Side-chain substitutions in a minibinder directed at HypA

HypA is a bacterial nickel metallochaperone involved in hydrogenase maturation. The site considered here comprised its N-terminal helix, a second helical segment and the loop following that segment.

Target sequence: MHDIHVANKVYKLILEYAQKAKIEIVKKIEIDLGSIVEHGANISAENLEFNLKMLGRGFFPDDIQININKVTGSDWKLVSISGD

Starting sequence of the 71-residue binder: MNFAPFMQLLAQKPKTKEEVRRAYREFLELTKDFSKQDRQFLREVMYAHVAEVKNEKALEVLEELMREEDQ

This is the structural model for those sequences.
Amino acid sequence: MHDIHVANKVYKLILEYAQKAKIEIVKKIEIDLGSIVEHGANISAENLEFNLKMLGRGFFPDDIQININKVTGSDWKLVSISGD
Amino acid sequence: MNFAPFMQLLAQKPKTKEEVRRAYREFLELTKDFSKQDRQFLREVMYAHVAEVKNEKALEVLEELMREEDQ
């Protein structure tokens, strides 16, 4: 439940990319998530999505779409973000 | 509850004992009306950020401030 380290890193990259791309309202996020272990367990897509939505309260719109694809490997990738 | 002001506080990357003390005082003010669960989540976020700085003395100050709040 408290696998916040990966979510923190992903959230920082989302903010950096949104700033560089001049996206003021992030509406959709696509993430590839491999098998990453924190605190003795693999990070689930559901846990990552929950943590990203928590971190983004007040910044992300309430209806943000976060799509997390489970992939092979042991890393994560911010595939894309889109918005206005 | 709006977490954005707190996330902005963390973007300043508190690194020293005094910066952590100041950041924690601001955290308390920013979150005074938040639920206990929301405040606990944000404390975990702050802990992760300060731990990444690799300054053991600053992290010890944060741990002490959190224990004092829990009392």

All structures and binding effects were computed, and none was measured. Each variant was made from, and compared with, the best design up to that point, termed the parent. Changes always refer to the binder.

The first variant was N2H/E44S. Asn2, in the binder's N-terminal loop, lay against target Gly58, while Glu44 in helix 3 hydrogen-bonded to target His2. The predicted affinity trailed far behind the parent's. No reliable binding arrangement emerged, and the loss could not be assigned to either change.

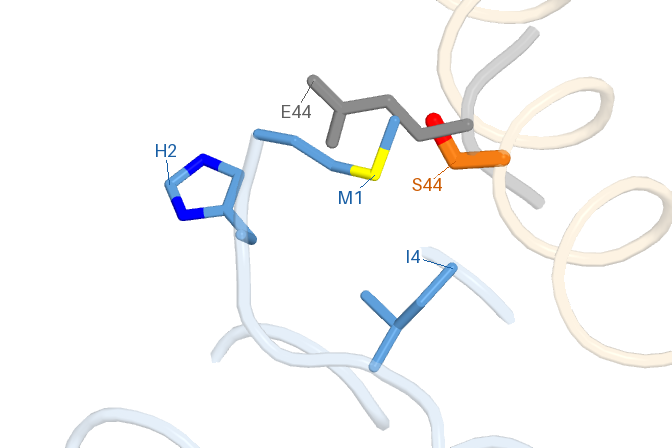
E44S near target Met1, His2 and Ile4, with the old side chain in gray, the new one in orange and target residues in blue. Dashes in these pictures mark polar contacts in a single prediction; the text counts only contacts that most of the models share.

E44L/H49Q replaced the same glutamate together with His49, which rested against target Asn8 and Lys12. The pair was predicted to disfavor binding strongly. The binder's placement became uncertain; leucine cannot form the glutamate's hydrogen bond, which may have contributed.

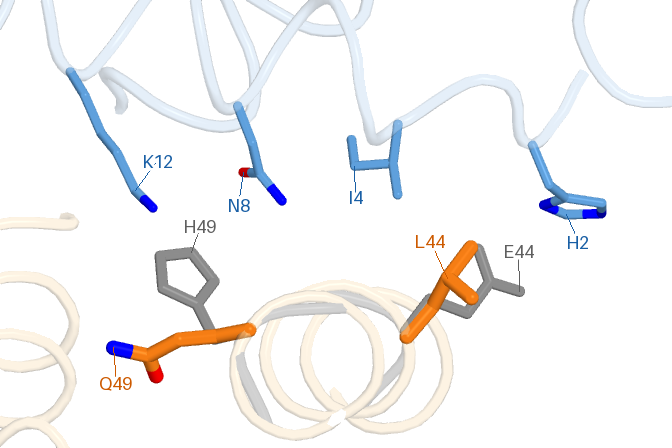
E44L/H49Q superposed on the parent, near target His2, Ile4, Asn8 and Lys12.

In A4Y/F41S, the original alanine only grazed target Arg57, whereas Phe41 sat against target Ile4, Met54 and Leu55. The modelled binder was far inferior to the parent and could not be placed reliably. A small polar serine would probably leave this hydrophobic patch uncovered, although the added tyrosine could also have interfered.

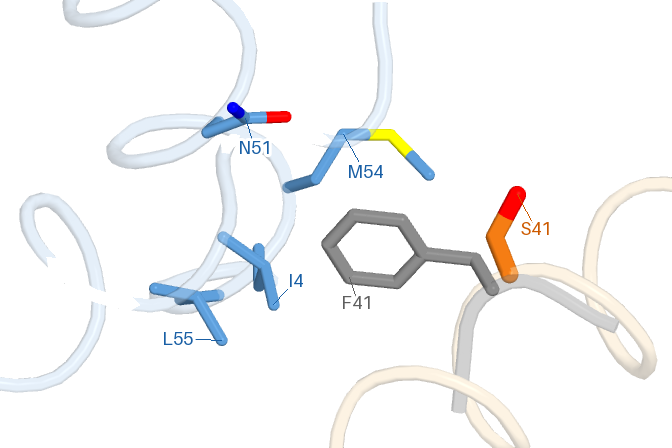
F41S superposed on the parent, beside target Ile4, Met54 and Leu55.

F3V altered a helix 1 residue that contacted target Met54 and Arg57 and shared a backbone hydrogen bond with the latter. Binding was predicted to be much looser, with no dependable model of the complex. This single change suggested that the short, branched valine could not supply the aromatic ring's packing, which may also steady the backbone pairing.

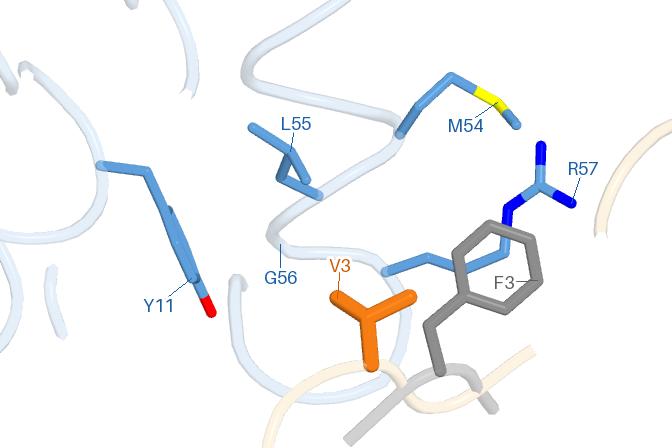
F3V beside target Met54, Leu55 and Arg57.

A48S/E52Q changed Ala48, which touched target His5, and Glu52, which formed a salt bridge with target Lys12. Computed affinity decreased sharply, and the interface was left undefined. Loss of the charge pair was a plausible cause, though it was not tested alone.

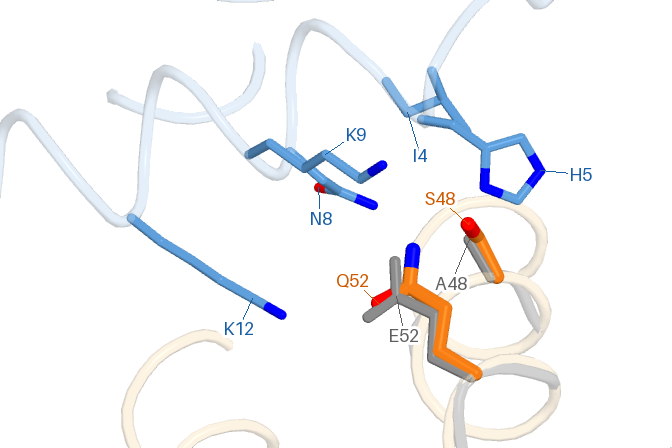
A48S/E52Q superposed on the parent, near target His5, Asn8, Lys9 and Lys12.

F41G/E52D removed the ring lying on target Ile4, Met54 and Leu55 and shortened the acid paired with target Lys12. The expected affinity fell far short of the parent's, and no credible complex was obtained. Glycine offers no side chain for packing and tends to destabilize helices, while aspartate may have lacked the necessary reach.

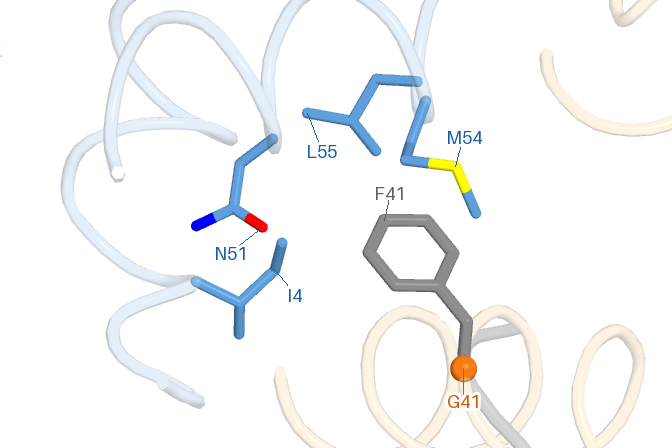
F41G superposed on the parent, facing target Ile4, Met54 and Leu55.

N2I/M7Q replaced Asn2, next to target Gly58, and Met7, which lay against target Tyr11 and Leu55. The changes heavily disfavored modelled binding and left the binder's position unresolved. Glutamine is close to methionine in size, so its polarity may have been the difficulty, but an effect of N2I could not be excluded.

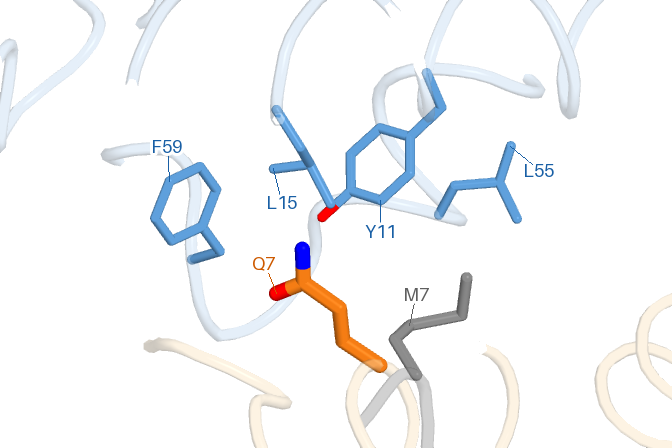
M7Q superposed on the parent, among target Tyr11, Leu15, Leu55 and Phe59.

M1Q/H49D changed binder Met1, which made a backbone hydrogen bond to target Arg57, and His49, adjacent to target Asn8 and Lys12. The variant was predicted to be far superior and became the parent. Gln1 rested against target Arg57, while Asp49 hydrogen-bonded to target Asn8 and formed a salt bridge with target Lys12. Binder Glu52 also gained a salt bridge to target Lys9. A carboxylate probably complemented this lysine-bearing helix better than histidine did, although the contribution of M1Q was not separated.

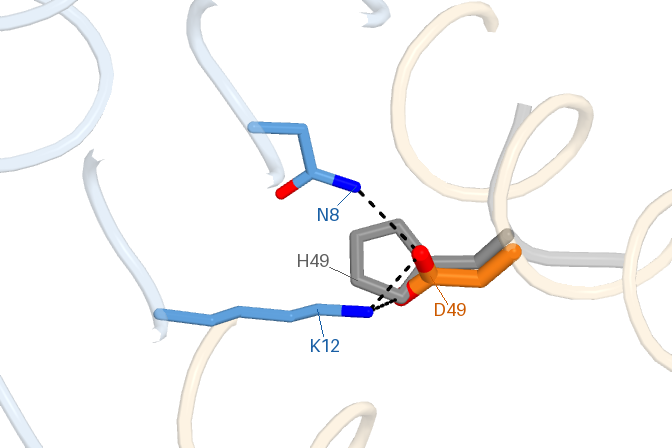
H49D beside target Asn8 and Lys12.

F41M/D49S exchanged the phenylalanine on the hydrophobic patch and the aspartate linking target Asn8 and Lys12. Much looser binding was predicted, without a trustworthy geometry. Serine cannot form the salt bridge, and flexible methionine may have been a poor substitute for a flat ring.

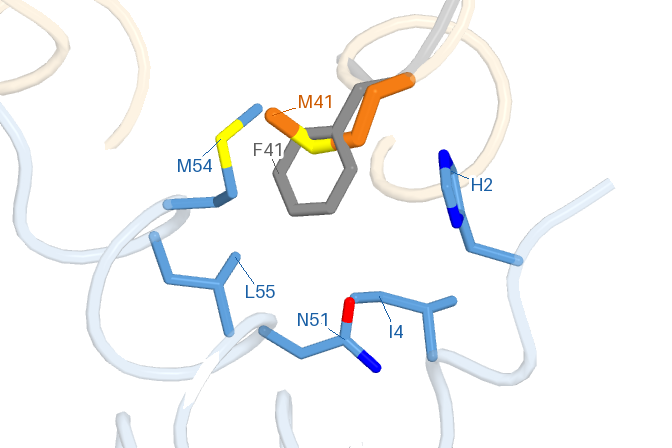
F41M superposed on the parent, near target Ile4, Met54 and Leu55.

D38S/E44K replaced Asp38, the salt-bridge partner of target Arg57, and Glu44, which in this parent lay against target Met1. Predicted affinity dropped steeply, and no new contacts could be assigned. Removing two acids and adding a lysine may have made helix 3 a poorer match for a site with several basic residues.

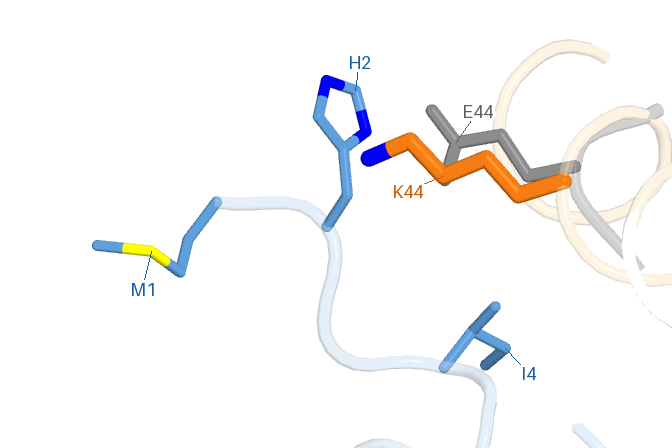
E44K near target Met1, His2 and Ile4.

F27R changed a helix 2 residue that had no persistent contact with the target. The computed affinity was below the parent's. Arg27 made no lasting contact either, but the binder shifted: Phe6 met target Arg57, and Met7 reached target Gly58 and Phe59. Meanwhile Asn2 left target Gly58, and Phe3 lost its contact with target Met54 and its backbone bond to target Arg57. Phe27 may therefore have helped to position helix 1 through packing within the binder.

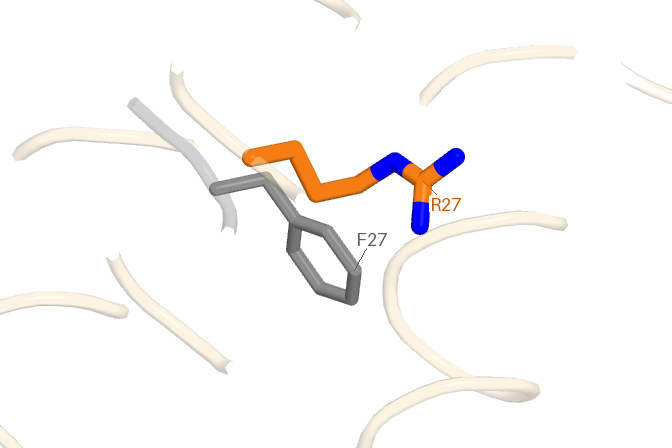
F27R, with no target residue near enough to be shown.

F41W/E44K enlarged the ring on target Ile4, Met54 and Leu55 and reversed the charge beside target Met1. The combination was predicted to disfavor binding severely, and its orientation was indeterminate. Tryptophan may have been too bulky, but E44K had also been present in D38S/E44K and could have accounted for both losses.

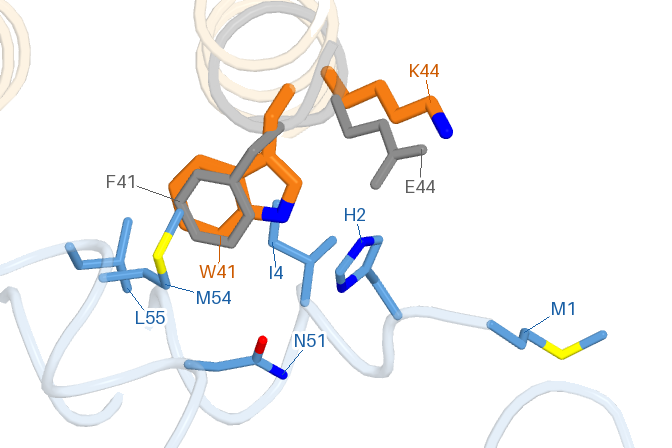
F41W/E44K near target Met1, Ile4, Met54 and Leu55.

D38T/F41H altered the acid paired with target Arg57 and the ring covering the hydrophobic patch. The resulting binder was expected to be greatly inferior to the parent and had no well-defined position. Threonine lacks the charge and histidine is more polar than phenylalanine, so either could have been responsible.

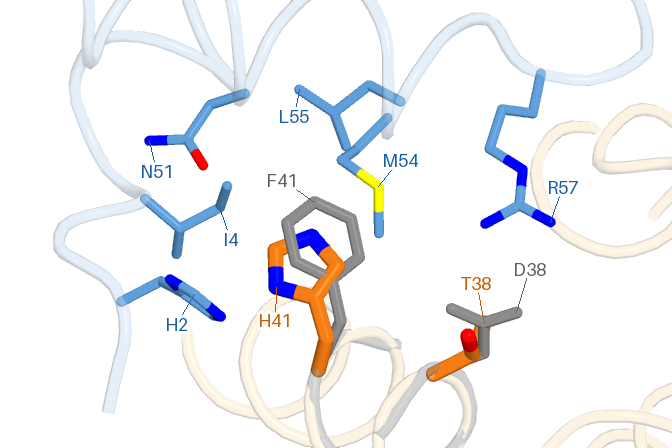
D38T/F41H superposed on the parent, near target Ile4, Met54, Leu55 and Arg57.

N2H/D49Y substituted the asparagine beside target Gly58 and the aspartate engaging target Asn8 and Lys12. Modelled binding was far looser, and the contacts were too uncertain to interpret. As with serine, tyrosine at position 49 removed a negative charge, which may have mattered, although neither was tested alone.

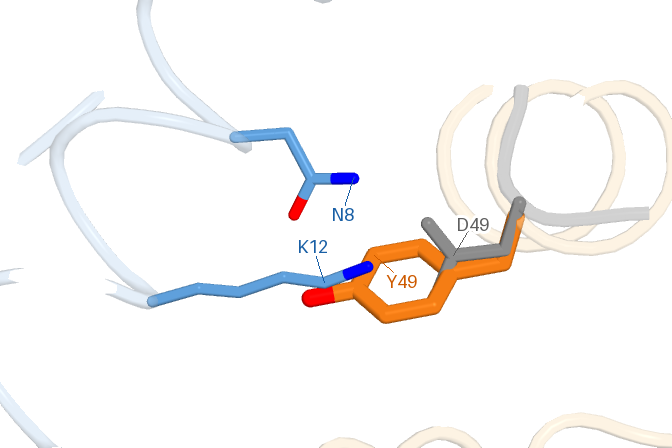
D49Y superposed on the parent, beside target Asn8 and Lys12.

F3L/D38E made conservative changes to Phe3, against target Met54 and Arg57, and Asp38, paired with that same arginine. Computed affinity decreased greatly, and no convincing complex resulted. Since hydrophobicity and charge were retained, shape or length probably mattered at one or both positions.

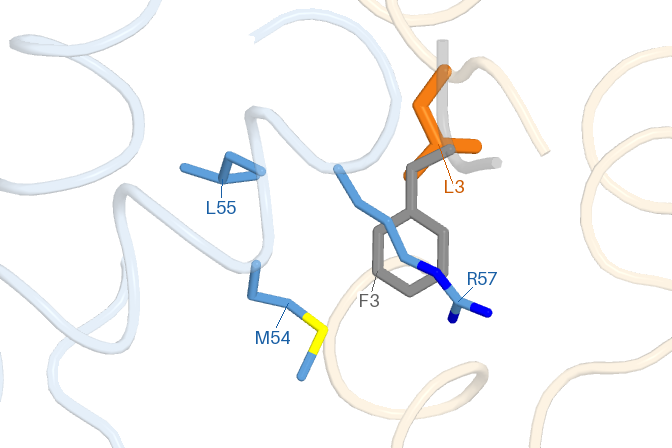
F3L beside target Met54, Leu55 and Arg57.

A11Q/K17E involved residues in helices 1 and 2, neither of which consistently touched the target. The predicted affinity exceeded the parent's, and both changes were carried forward. Gln11 reached target Leu15, whereas Glu17 remained outside the interface. The longer glutamine may have extended the packing surface, and the charge reversal may have helped indirectly.

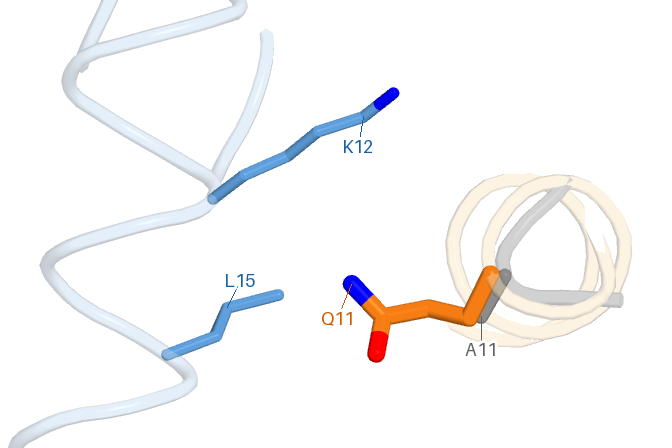
A11Q near target Lys12 and Leu15.

F3T again replaced the ring contacting target Met54 and Arg57. The change strongly disfavored predicted binding, leaving no reliable arrangement. Because polar threonine and nonpolar valine fared alike, the missing ring or their shared branching was a likelier cause than polarity.

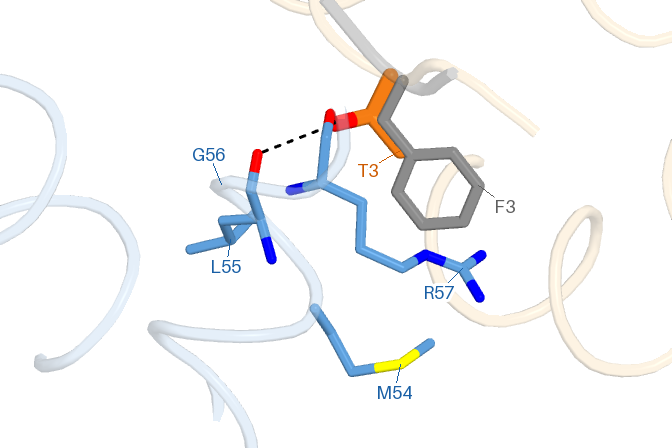
F3T near target Met54, Leu55 and Arg57.

A48D placed an acid where alanine had touched target His5. The modelled binder was superior to the parent and replaced it. Asp48 kept that contact and added hydrogen bonds to target His5 and Asn8, while binder Tyr47 came to rest on target Met1. The carboxylate apparently engaged polar partners that a methyl group could not.

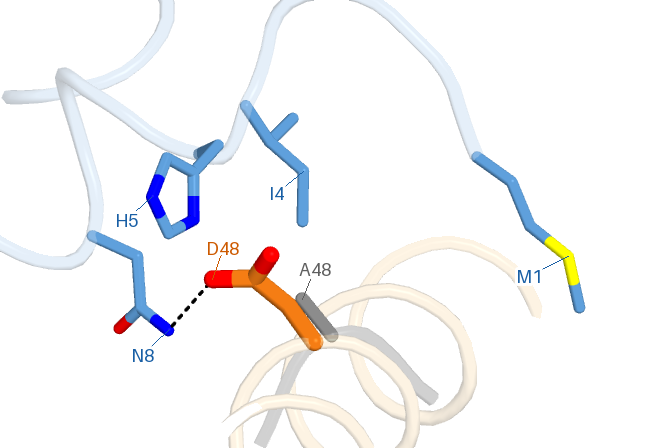
A48D near target Met1, Ile4, His5 and Asn8.

M7I/V45F changed Met7, against target Tyr11 and Leu55, and Val45, against target Ile4 and Leu55. Binding was predicted to be much looser. Both positions kept their partners, with Ile7 adding target Lys12 and Leu15 and Phe45 adding target Asn8; binder Gln11 also met target Lys12. However, Ala4 lost a backbone hydrogen bond to target Arg57, and binder Lys13 approached the like-charged target Lys9. The altered shapes may have displaced the binder enough to outweigh the extra packing.

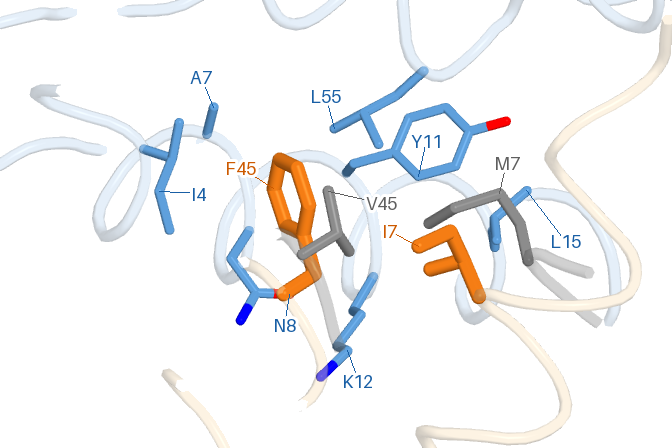
M7I/V45F among target Ile4, Asn8, Tyr11, Lys12, Leu15 and Leu55.

The best design overall carried M1Q/A11Q/K17E/A48D/H49D and was predicted to bind far better than the starting design, with a confidently modelled interface.

Final sequence: QNFAPFMQLLQQKPKTEEEVRRAYREFLELTKDFSKQDRQFLREVMYDDVAEVKNEKALEVLEELMREEDQ

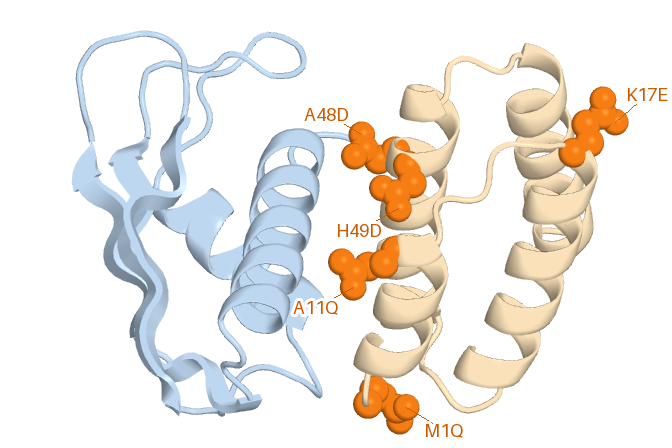
The final complex, with the target in pale blue, the binder in pale orange and side chains differing from the start as orange spheres.

Taken together, the predictions favored a closely fitted hydrophobic center: binder Phe3 against target Met54 and Arg57, Phe41 over target Ile4, Met54 and Leu55, and Met7 and Val45 around target Leu55. Backbone hydrogen bonds from binder residues 3 and 4 to target Arg57 secured the adjacent loop. Around this center, the preferred residues were acidic, with Asp38 facing target Arg57, Asp48 facing target His5 and Asn8, Asp49 facing target Asn8 and Lys12, and Glu52 facing target Lys9. At the edges, the best design kept Asn2 by target Gly58 and Glu44 by target Met1.

The predictions argued against smaller residues at position 3, reshaping the other central hydrophobic side chains, neutralizing or reversing the interface acids of helix 3, and replacing Phe27 with arginine behind the interface. The evidence was most direct for Phe3, Phe27 and Asp48, where single changes were tested; the remaining preferences were inferred from paired changes.